Side-chain changes in a minibinder against a pathogenicity island protein

The target was a pathogenicity island protein, or possibly one domain of it. Its binding site lay almost entirely on β-strands and mixed isoleucine and aromatic side chains with polar and charged ones.

Target sequence: MQAVKEDYNLDEQAQRIGLITGISNEIYYCSISYLSTVYLEYIDNTWTAWRESYIPKLNKRTSYKVIATGSFELVLARLKNYLNYIKRSK

Starting minibinder, 73 residues: MSDDEIEELIRSVLNELGMSQEDRQHFMAIVKRAQRKNPELLQKFAKDVLEAKKKGKLKEIAEKFKEFKEEVQ

In silico complex, binder last:
Amino acid sequence: MQAVKEDYNLDEQAQRIGLITGISNEIYYCSISYLSTVYLEYIDNTWTAWRESYIPKLNKRTSYKVIATGSFELVLARLKNYLNYIKRSK
Amino acid sequence: MSDDEIEELIRSVLNELGMSQEDRQHFMAIVKRAQRKNPELLQKFAKDVLEAKKKGKLKEIAEKFKEFKEEVQ
Repeated sequence: MQAVKEDYNLDEQAQRIGLITGISNEIYYCSISYLSTVYLEYIDNTWTAWRESYIPKLNKRTSYKVIATGSFELVLARLKNYLNYIKRSK
Repeated sequence: MSDDEIEELIRSVLNELGMSQEDRQHFMAIVKRAQRKNPELLQKFAKDVLEAKKKGKLKEIAEKFKEFKEEVQ
């Protein structure tokens, strides 16, 4: 784990696990498949990692699932493990 | 318009504008954030996009997307 001052640059921490910045300090994302996206979002004073999928023909959401909630550090660690699991399982 | 209807409209228009998949995904992250933080702004944006789409004004739509993106962030 890097020094404490890297905690002020959430974009870099998210990028290290493969997330793309949507809006700095507010929402990060990455695609986990053609139709599925993971988000890491600041909601009501807490961080939530969640994912959703869409029906190809209708652009309708087929599922929504919370992966983890909590501090940025906790949720980022949980999300890193989740993303690594998905990559190894393919 | 519901959140799902707004997302469907925006995704359809992004495809019509020929945006790359990466740019579309980036824009949708901004939309997801706006749904939580500024739902009235998103509703107005969606209405304006729908009206411009009915008129076939692609340049107006692209300009509205740029303005919305800057206003959200």

All structures and changes in binding were predicted computationally, and none was confirmed by measurement. The starting binder met the target mainly through its second helix, with further contacts from the first helix and the C-terminus. Each mutant was made from the best design so far and compared with it, and all mutations were in the binder.

The first mutant, Glu22Lys/Ile30Val/Lys32Arg/Arg36Leu, altered helix 2. Glu22 had grazed target Tyr29, and Ile30 had rested on target Ile23. Lys32 had lain against target Tyr39 and Trp50 while bonding to Glu52 and Tyr54, and Arg36 had paired with target Glu41 beside Ile43. The predicted verdict on binding was strongly unfavorable. No reliable complex was obtained, so the loss could not be traced to any one mutation.

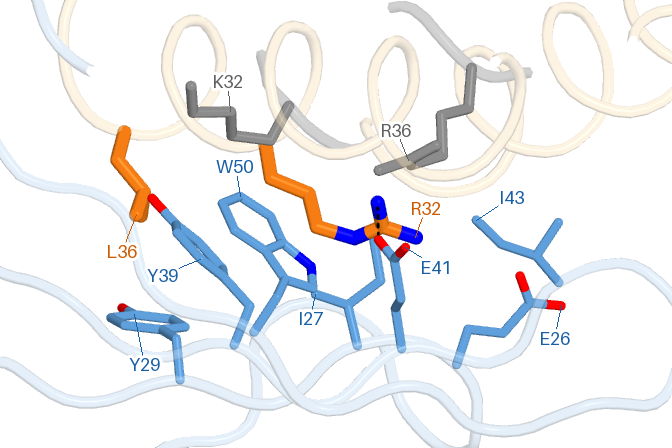
Lys32Arg and Arg36Leu are shown with old side chains in gray, new ones in orange, and target residues, including Tyr39, Glu41 and Trp50, in blue. Dashes in these pictures mark polar contacts in a single prediction; the discussion ignores those that don't recur across predictions.

Gln25Phe replaced a helix 2 glutamine that had hydrogen-bonded to target Ser31. The calculations pointed to a large loss in affinity. The phenylalanine lay against target Tyr29 and Ser31 but could not form the hydrogen bond, and a bulky, rigid ring may have suited this space poorly.

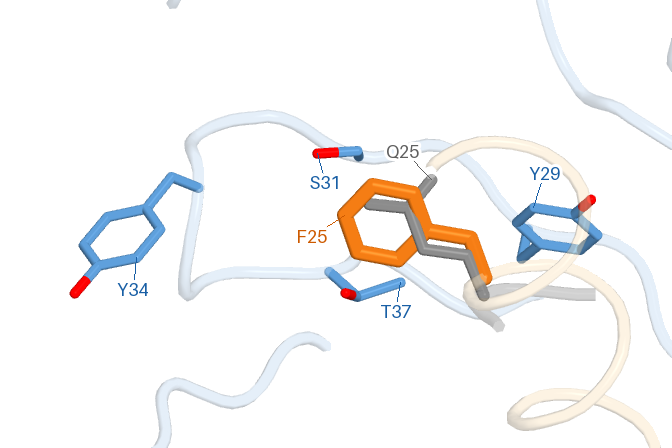
Gln25Phe is shown with target Tyr29, Ser31, Tyr34 and Thr37.

Glu7Asp/Arg11Gly/Glu22Met/Arg36Gln spanned two helices. In helix 1, Glu7 and Arg11 had both hydrogen-bonded to target Tyr54. In helix 2, Glu22 had brushed target Tyr29 and Arg36 had formed a salt bridge with target Glu41. Relative to the starting design, modelled binding deteriorated sharply. The binder could not be placed with confidence, perhaps because polar contacts on both helices were disturbed together.

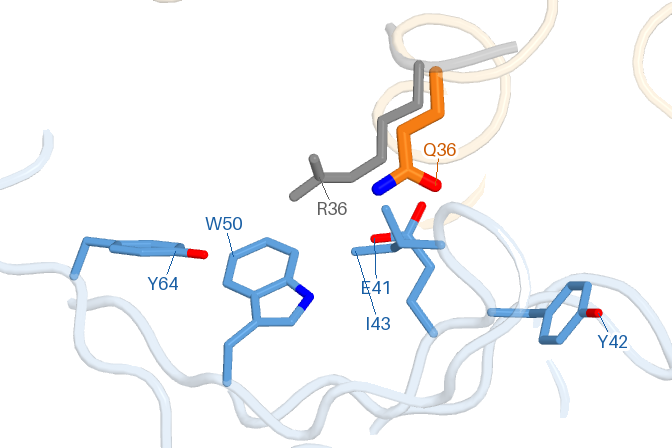
Arg36Gln is shown near target Glu41 and Ile43, with the mutant laid onto the earlier design's pose.

Arg33Val changed a helix 2 arginine that had reached across target Ile23 and Ile27, forming salt bridges with Glu26 and Glu41 and a hydrogen bond to the Tyr42 backbone. The complex was predicted to form more readily, and this mutant became the best design so far. Valine kept only the isoleucine contacts, while binder Ala29 and Lys32 gained contact with target Ile27, and binder Gln25 with target Tyr29. A compact nonpolar side chain probably let the helix settle onto the hydrophobic patch, outweighing salt bridges that had to compete with water.

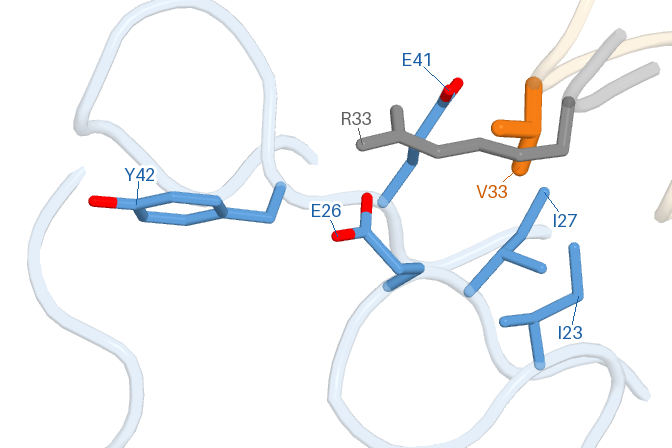
Arg33Val is shown with target Ile23, Glu26, Ile27 and Glu41.

Ala29Met lengthened a helix 2 side chain that had sat against target Ile27 and Tyr29. The result was a weaker predicted binder than the best design so far. Methionine additionally reached target Gly22 and Tyr39, but binder His26 lost its contact with target Gly22, and binder Lys32 with target Ile27. The extra bulk seemed to displace its neighbors.

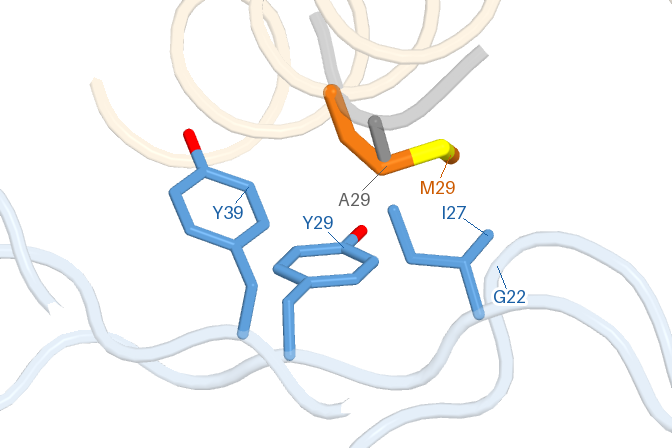
Ala29Met is shown with target Gly22, Ile27, Tyr29 and Tyr39.

In Glu8Trp/Arg11Phe/Lys32Leu/Arg36Lys, the original Glu8 had touched target Lys60, and Arg11 target Tyr54 and Asn59. Lys32 and Arg36 had paired with target Glu52 and Glu41, respectively. Against the best design so far, this mutant was expected to lose heavily on binding. Trp8 met target Asn59 and Leu32 retained the hydrophobic contacts, but Phe11 made no lasting contact and both salt bridges disappeared. Nonpolar packing apparently could not replace the polar interactions.

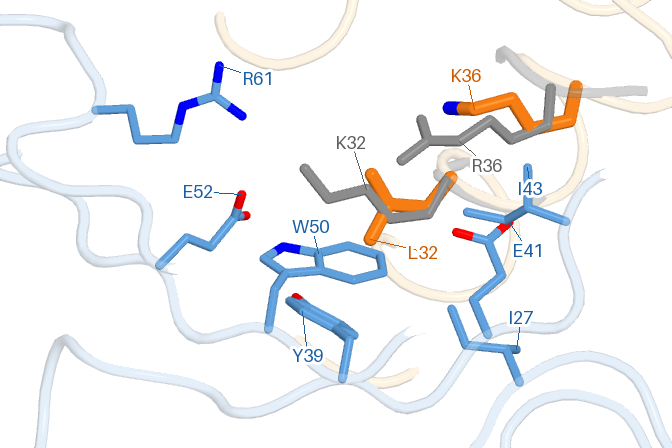
Lys32Leu and Arg36Lys are shown with target Tyr39, Glu41, Trp50 and Glu52.

Asn15Leu/Ala29Leu/Ile30Leu/Lys32Ile replaced a helix 1 asparagine bonded to target Asn59, along with helix 2 residues whose target partners included Ile23, Ile27, Tyr29 and Glu52. The computed verdict was strongly unfavorable, and no dependable binding arrangement emerged. Crowding at binder position 29 and the missing charge at 32 were plausible causes, although neither was isolated here.

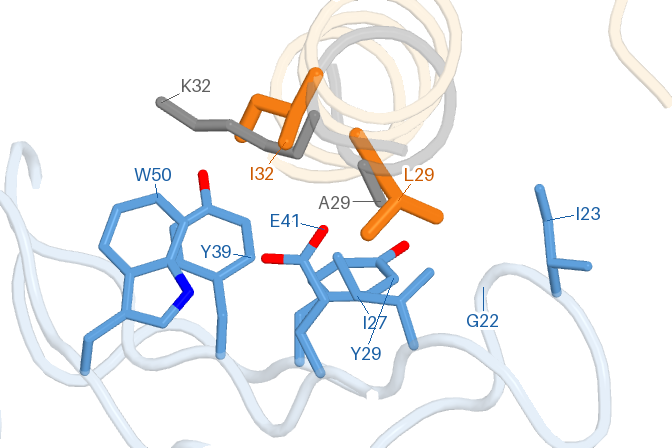
Lys32Ile and Ala29Leu are shown with target Ile27, Tyr29, Tyr39 and Trp50.

Glu8Asp/Asn15Asp altered helix 1, where Glu8 had leaned on target Lys60 and Asn15 had hydrogen-bonded to target Asn59. The prediction indicated a loss in affinity. Asp8 shifted to target Asn59, Asp15 had no stable partner, and binder Arg11 lost its hydrogen bond to target Tyr54. Together, the mutations probably loosened this helix's polar attachment.

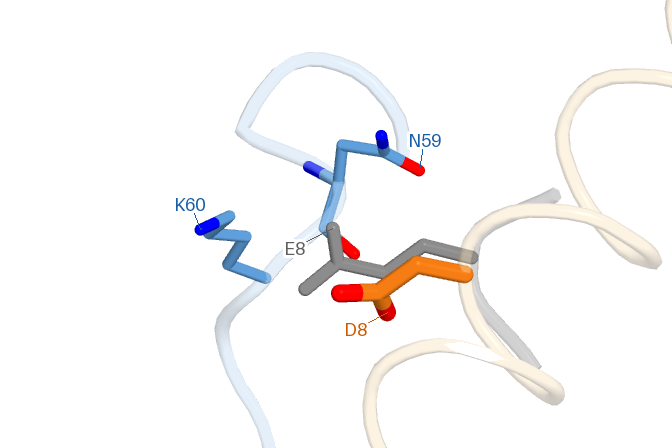
Glu8Asp is shown with target Asn59 and Lys60.

Ile30Val shortened the helix 2 side chain resting on target Ile23. Predicted binding remained essentially unchanged, and the mutation was not adopted at this step. Valine touched the same residue, suggesting that isoleucine's additional carbon contributed little.

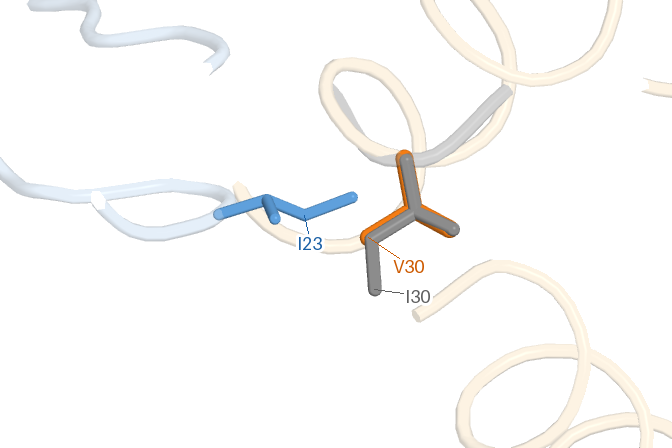
Ile30Val is shown with target Ile23.

Next came Arg11Phe/Gln21Asn/Val33Arg/Glu70Arg. Arg11 had bonded to target Tyr54, Gln21 in helix 2 had skimmed target Ser31, and Val33 had covered target Ile23 and Ile27. Glu70 in helix 4 had no regular partner on the target. The complex was predicted to form far less readily. Phe11 packed without a hydrogen bond, and Asn21 touched target Tyr34. Arg33 recovered its salt bridges, but binder Ile30 and Gln73 left target Ile23, and binder Lys32 left target Ile27. This was consistent with arginine hindering hydrophobic packing, though the other mutations may have contributed.

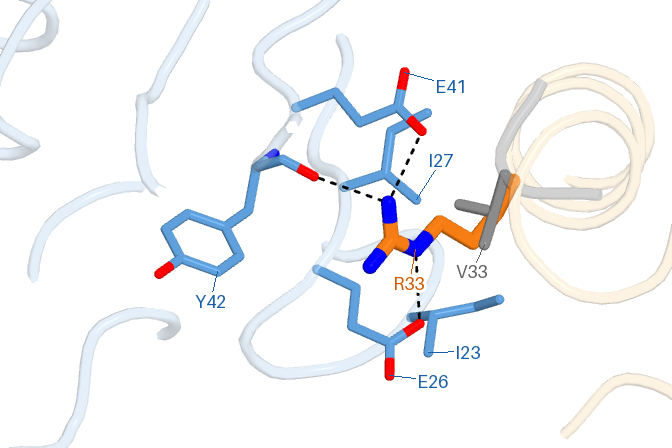
Val33Arg is shown with target Ile23, Glu26, Ile27 and Glu41.

Arg24Leu/Lys32Arg lay within helix 2. Arg24 had made no persistent target contact, whereas Lys32 had stretched over target Ile27, Tyr39 and Trp50 to pair with Glu52. The mutant was a much weaker binder in the model. Arg32 kept the salt bridge but lost target Tyr39, and new polar contacts elsewhere did not compensate. Lysine's shape may have mattered as well as its charge, although an effect of Leu24 could not be excluded.

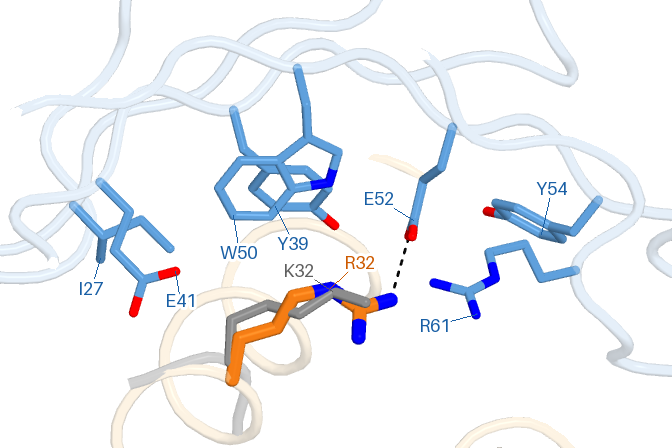
Lys32Arg is shown with target Ile27, Tyr39, Trp50 and Glu52.

Lys37Met changed a helix 2 lysine that had formed a salt bridge with target Glu26. It was predicted to lose to the best design so far by a wide margin, and no convincing complex was found. Because methionine is similar in size but uncharged, this single mutation suggested that the charge pair was important.

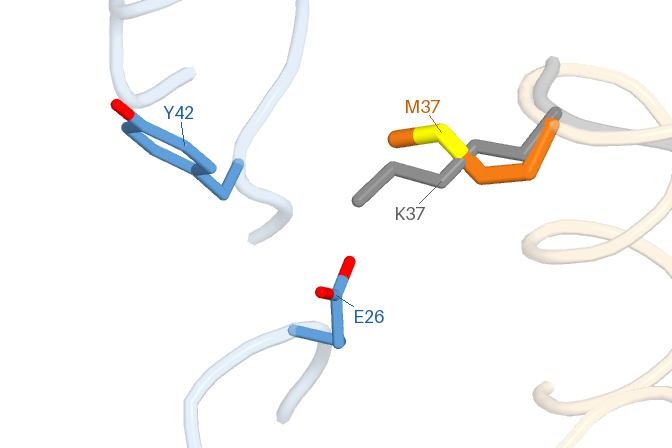
Lys37Met is shown near target Glu26 and Tyr42, with the mutant superimposed on the earlier design's pose.

Ser12Ala/Asn15Asp/His26Asn/Ala29Gln altered two helix 1 residues beside target Asn59, together with His26, which had touched target Gly22, and Ala29, which had faced target Ile27 and Tyr29. The modelled verdict on binding was strongly unfavorable. The binder's placement was too uncertain to reveal a cause, although glutamine may have crowded position 29.

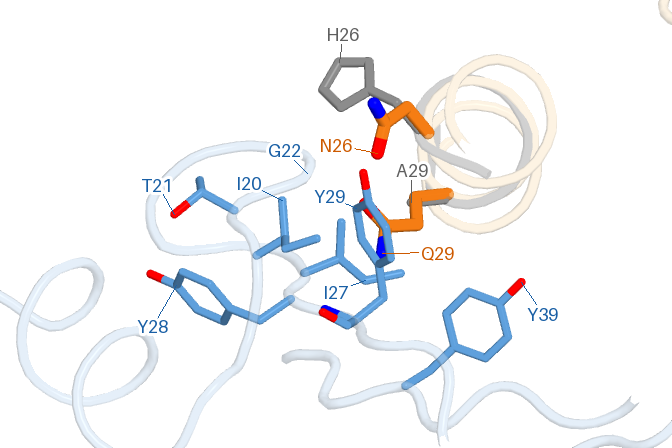
His26Asn and Ala29Gln are shown near target Gly22, Ile27 and Tyr29, with the mutant laid onto the earlier design's pose.

Gln21Arg/Gln25Leu replaced two glutamines one turn apart in helix 2. Gln21 had only just reached target Ser31, while Gln25 had hydrogen-bonded to it and lain against target Tyr29. The calculations pointed to a gain in affinity, and both mutations were carried forward. Arg21 hydrogen-bonded to target Ser31 and the backbone of Ser33 and Tyr34, while Leu25 stayed on target Tyr29. The pair appeared to divide the work, with the long arginine supplying polar contacts and leucine covering the aromatic ring.

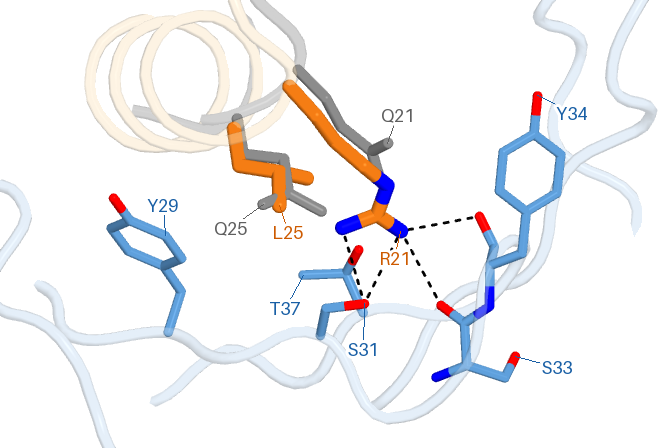
Gln25Leu and Gln21Arg are shown with target Tyr29, Ser31, Ser33 and Tyr34.

Arg11Tyr/Arg21Gln/Lys32Ile/Arg36Ile exchanged basic residues whose target partners included Tyr54, Ser31, Glu52 and Glu41, respectively. Computed binding deteriorated greatly, leaving no well-defined complex. Removing so much positive charge probably suited the glutamate-bearing site poorly.

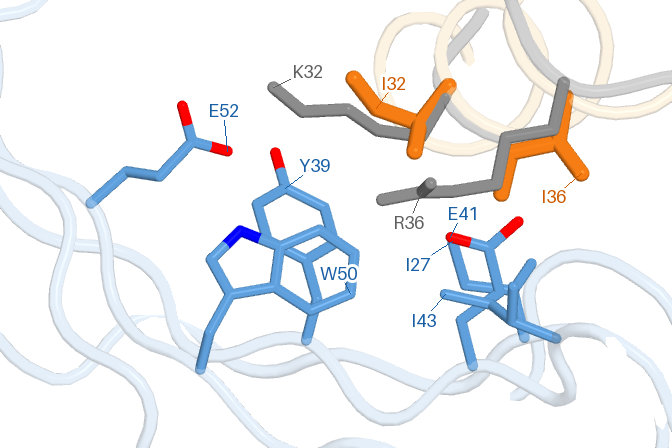
Lys32Ile and Arg36Ile are shown near target Glu41, Trp50 and Glu52, with the mutant overlaid on the earlier design's pose.

In Asp4Glu/Glu8Gln/Leu25Lys/Arg36Ile, the original helix 1 residues Asp4 and Glu8 had met target Arg61 and Lys60, the former through a salt bridge. Leu25 had covered target Tyr29, and Arg36 had paired with target Glu41. The complex was expected to form far less readily, and its geometry remained uncertain. A charge at binder position 25 or the loss of one at 36 could have contributed.

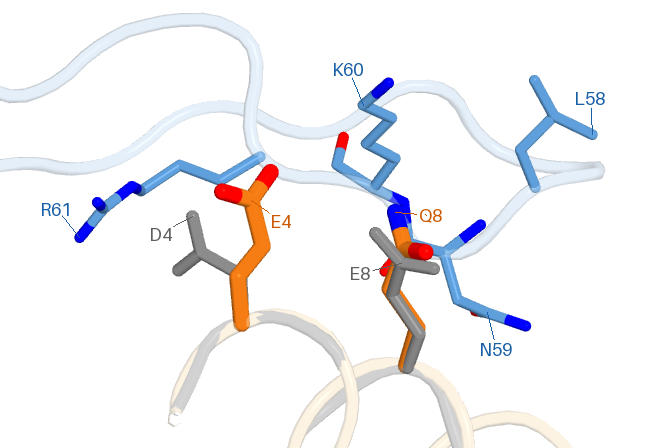
Glu8Gln and Asp4Glu are shown near target Lys60 and Arg61, with the mutant laid onto the earlier design's pose.

Gln35Ala/Ala62Lys changed residues in helices 2 and 4 that had no sustained contact with the target. It roughly tied with the best design so far in predicted binding and was not retained. Neither new residue engaged the target, and a new salt bridge between binder Arg11 and target Glu52 brought no evident benefit.

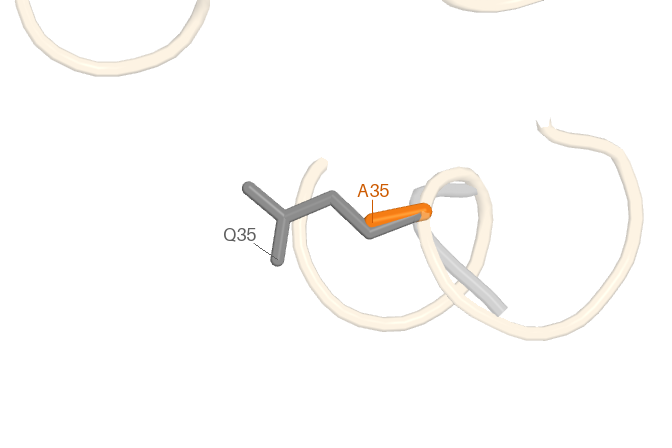
Gln35Ala is shown with no target residue close enough to be drawn.

Ile10Met/Val13Ala/Ile30Val/Gln35Ala altered two positions in each of the first two helices. Only Ile30 had consistently touched the target, at Ile23. The predicted verdict on binding was favorable, and all four mutations were kept. Val30 preserved that contact, and the other three stayed out of the interface. Binder Arg21 gained packing against target Tyr34, and binder Lys37 against target Glu26. A small adjustment of the helices was possible, but the mutated residues' own contacts did not explain the gain.

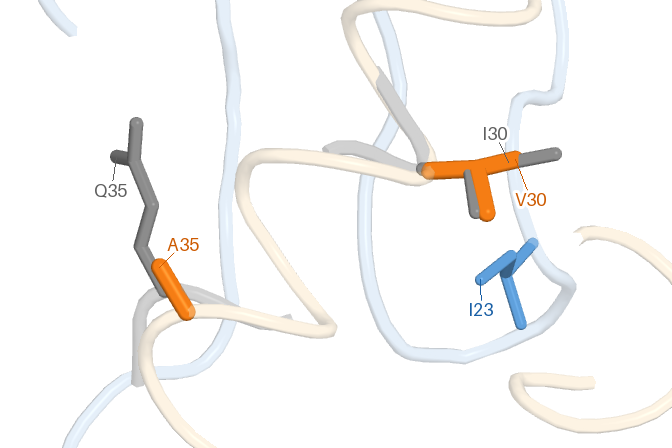
Ile30Val and Gln35Ala are shown with target Ile23.

This mutant was the best design overall. It carried Ile10Met/Val13Ala/Gln21Arg/Gln25Leu/Ile30Val/Arg33Val/Gln35Ala and was predicted to bind far better than the starting design, with a confidently modelled interface.

Final sequence: MSDDEIEELMRSALNELGMSREDRLHFMAVVKVAARKNPELLQKFAKDVLEAKKKGKLKEIAEKFKEFKEEVQ

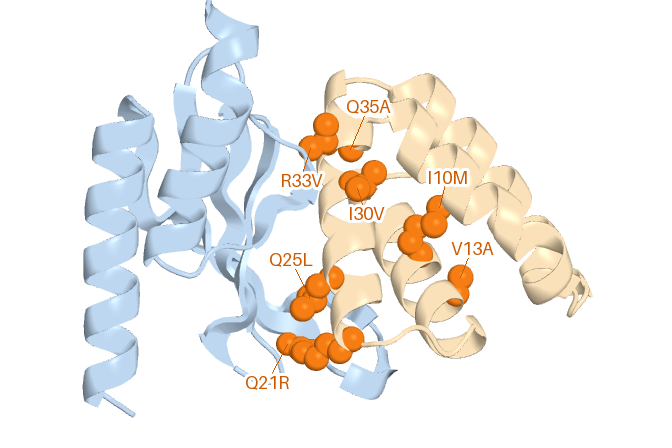
The whole final complex is shown with the target in pale blue, the binder in pale orange, and side chains that differ from the start as orange spheres.

Taken together, the predictions favored a binder whose second helix laid compact nonpolar side chains over target Ile23, Ile27 and Tyr29. That meant alanine at position 29, valine at 33, and valine or isoleucine at 30. Leucine at 25 was favored in combination with arginine at 21, which bonded to target Ser31 and the nearby backbone.

Around this center, the preferred designs kept binder Lys32, Arg36 and Lys37 opposite target Glu52, Glu41 and Glu26, although only Lys37 was tested alone. They also kept helix 1 attached through hydrogen bonds from Arg11 and Asn15 to target Tyr54 and Asn59. The predictions argued against a larger side chain at binder position 29, phenylalanine at 25, arginine at 33, and exchanging the surrounding basic residues for nonpolar ones. Close hydrophobic packing appeared to serve best when the charge pairs around it were preserved.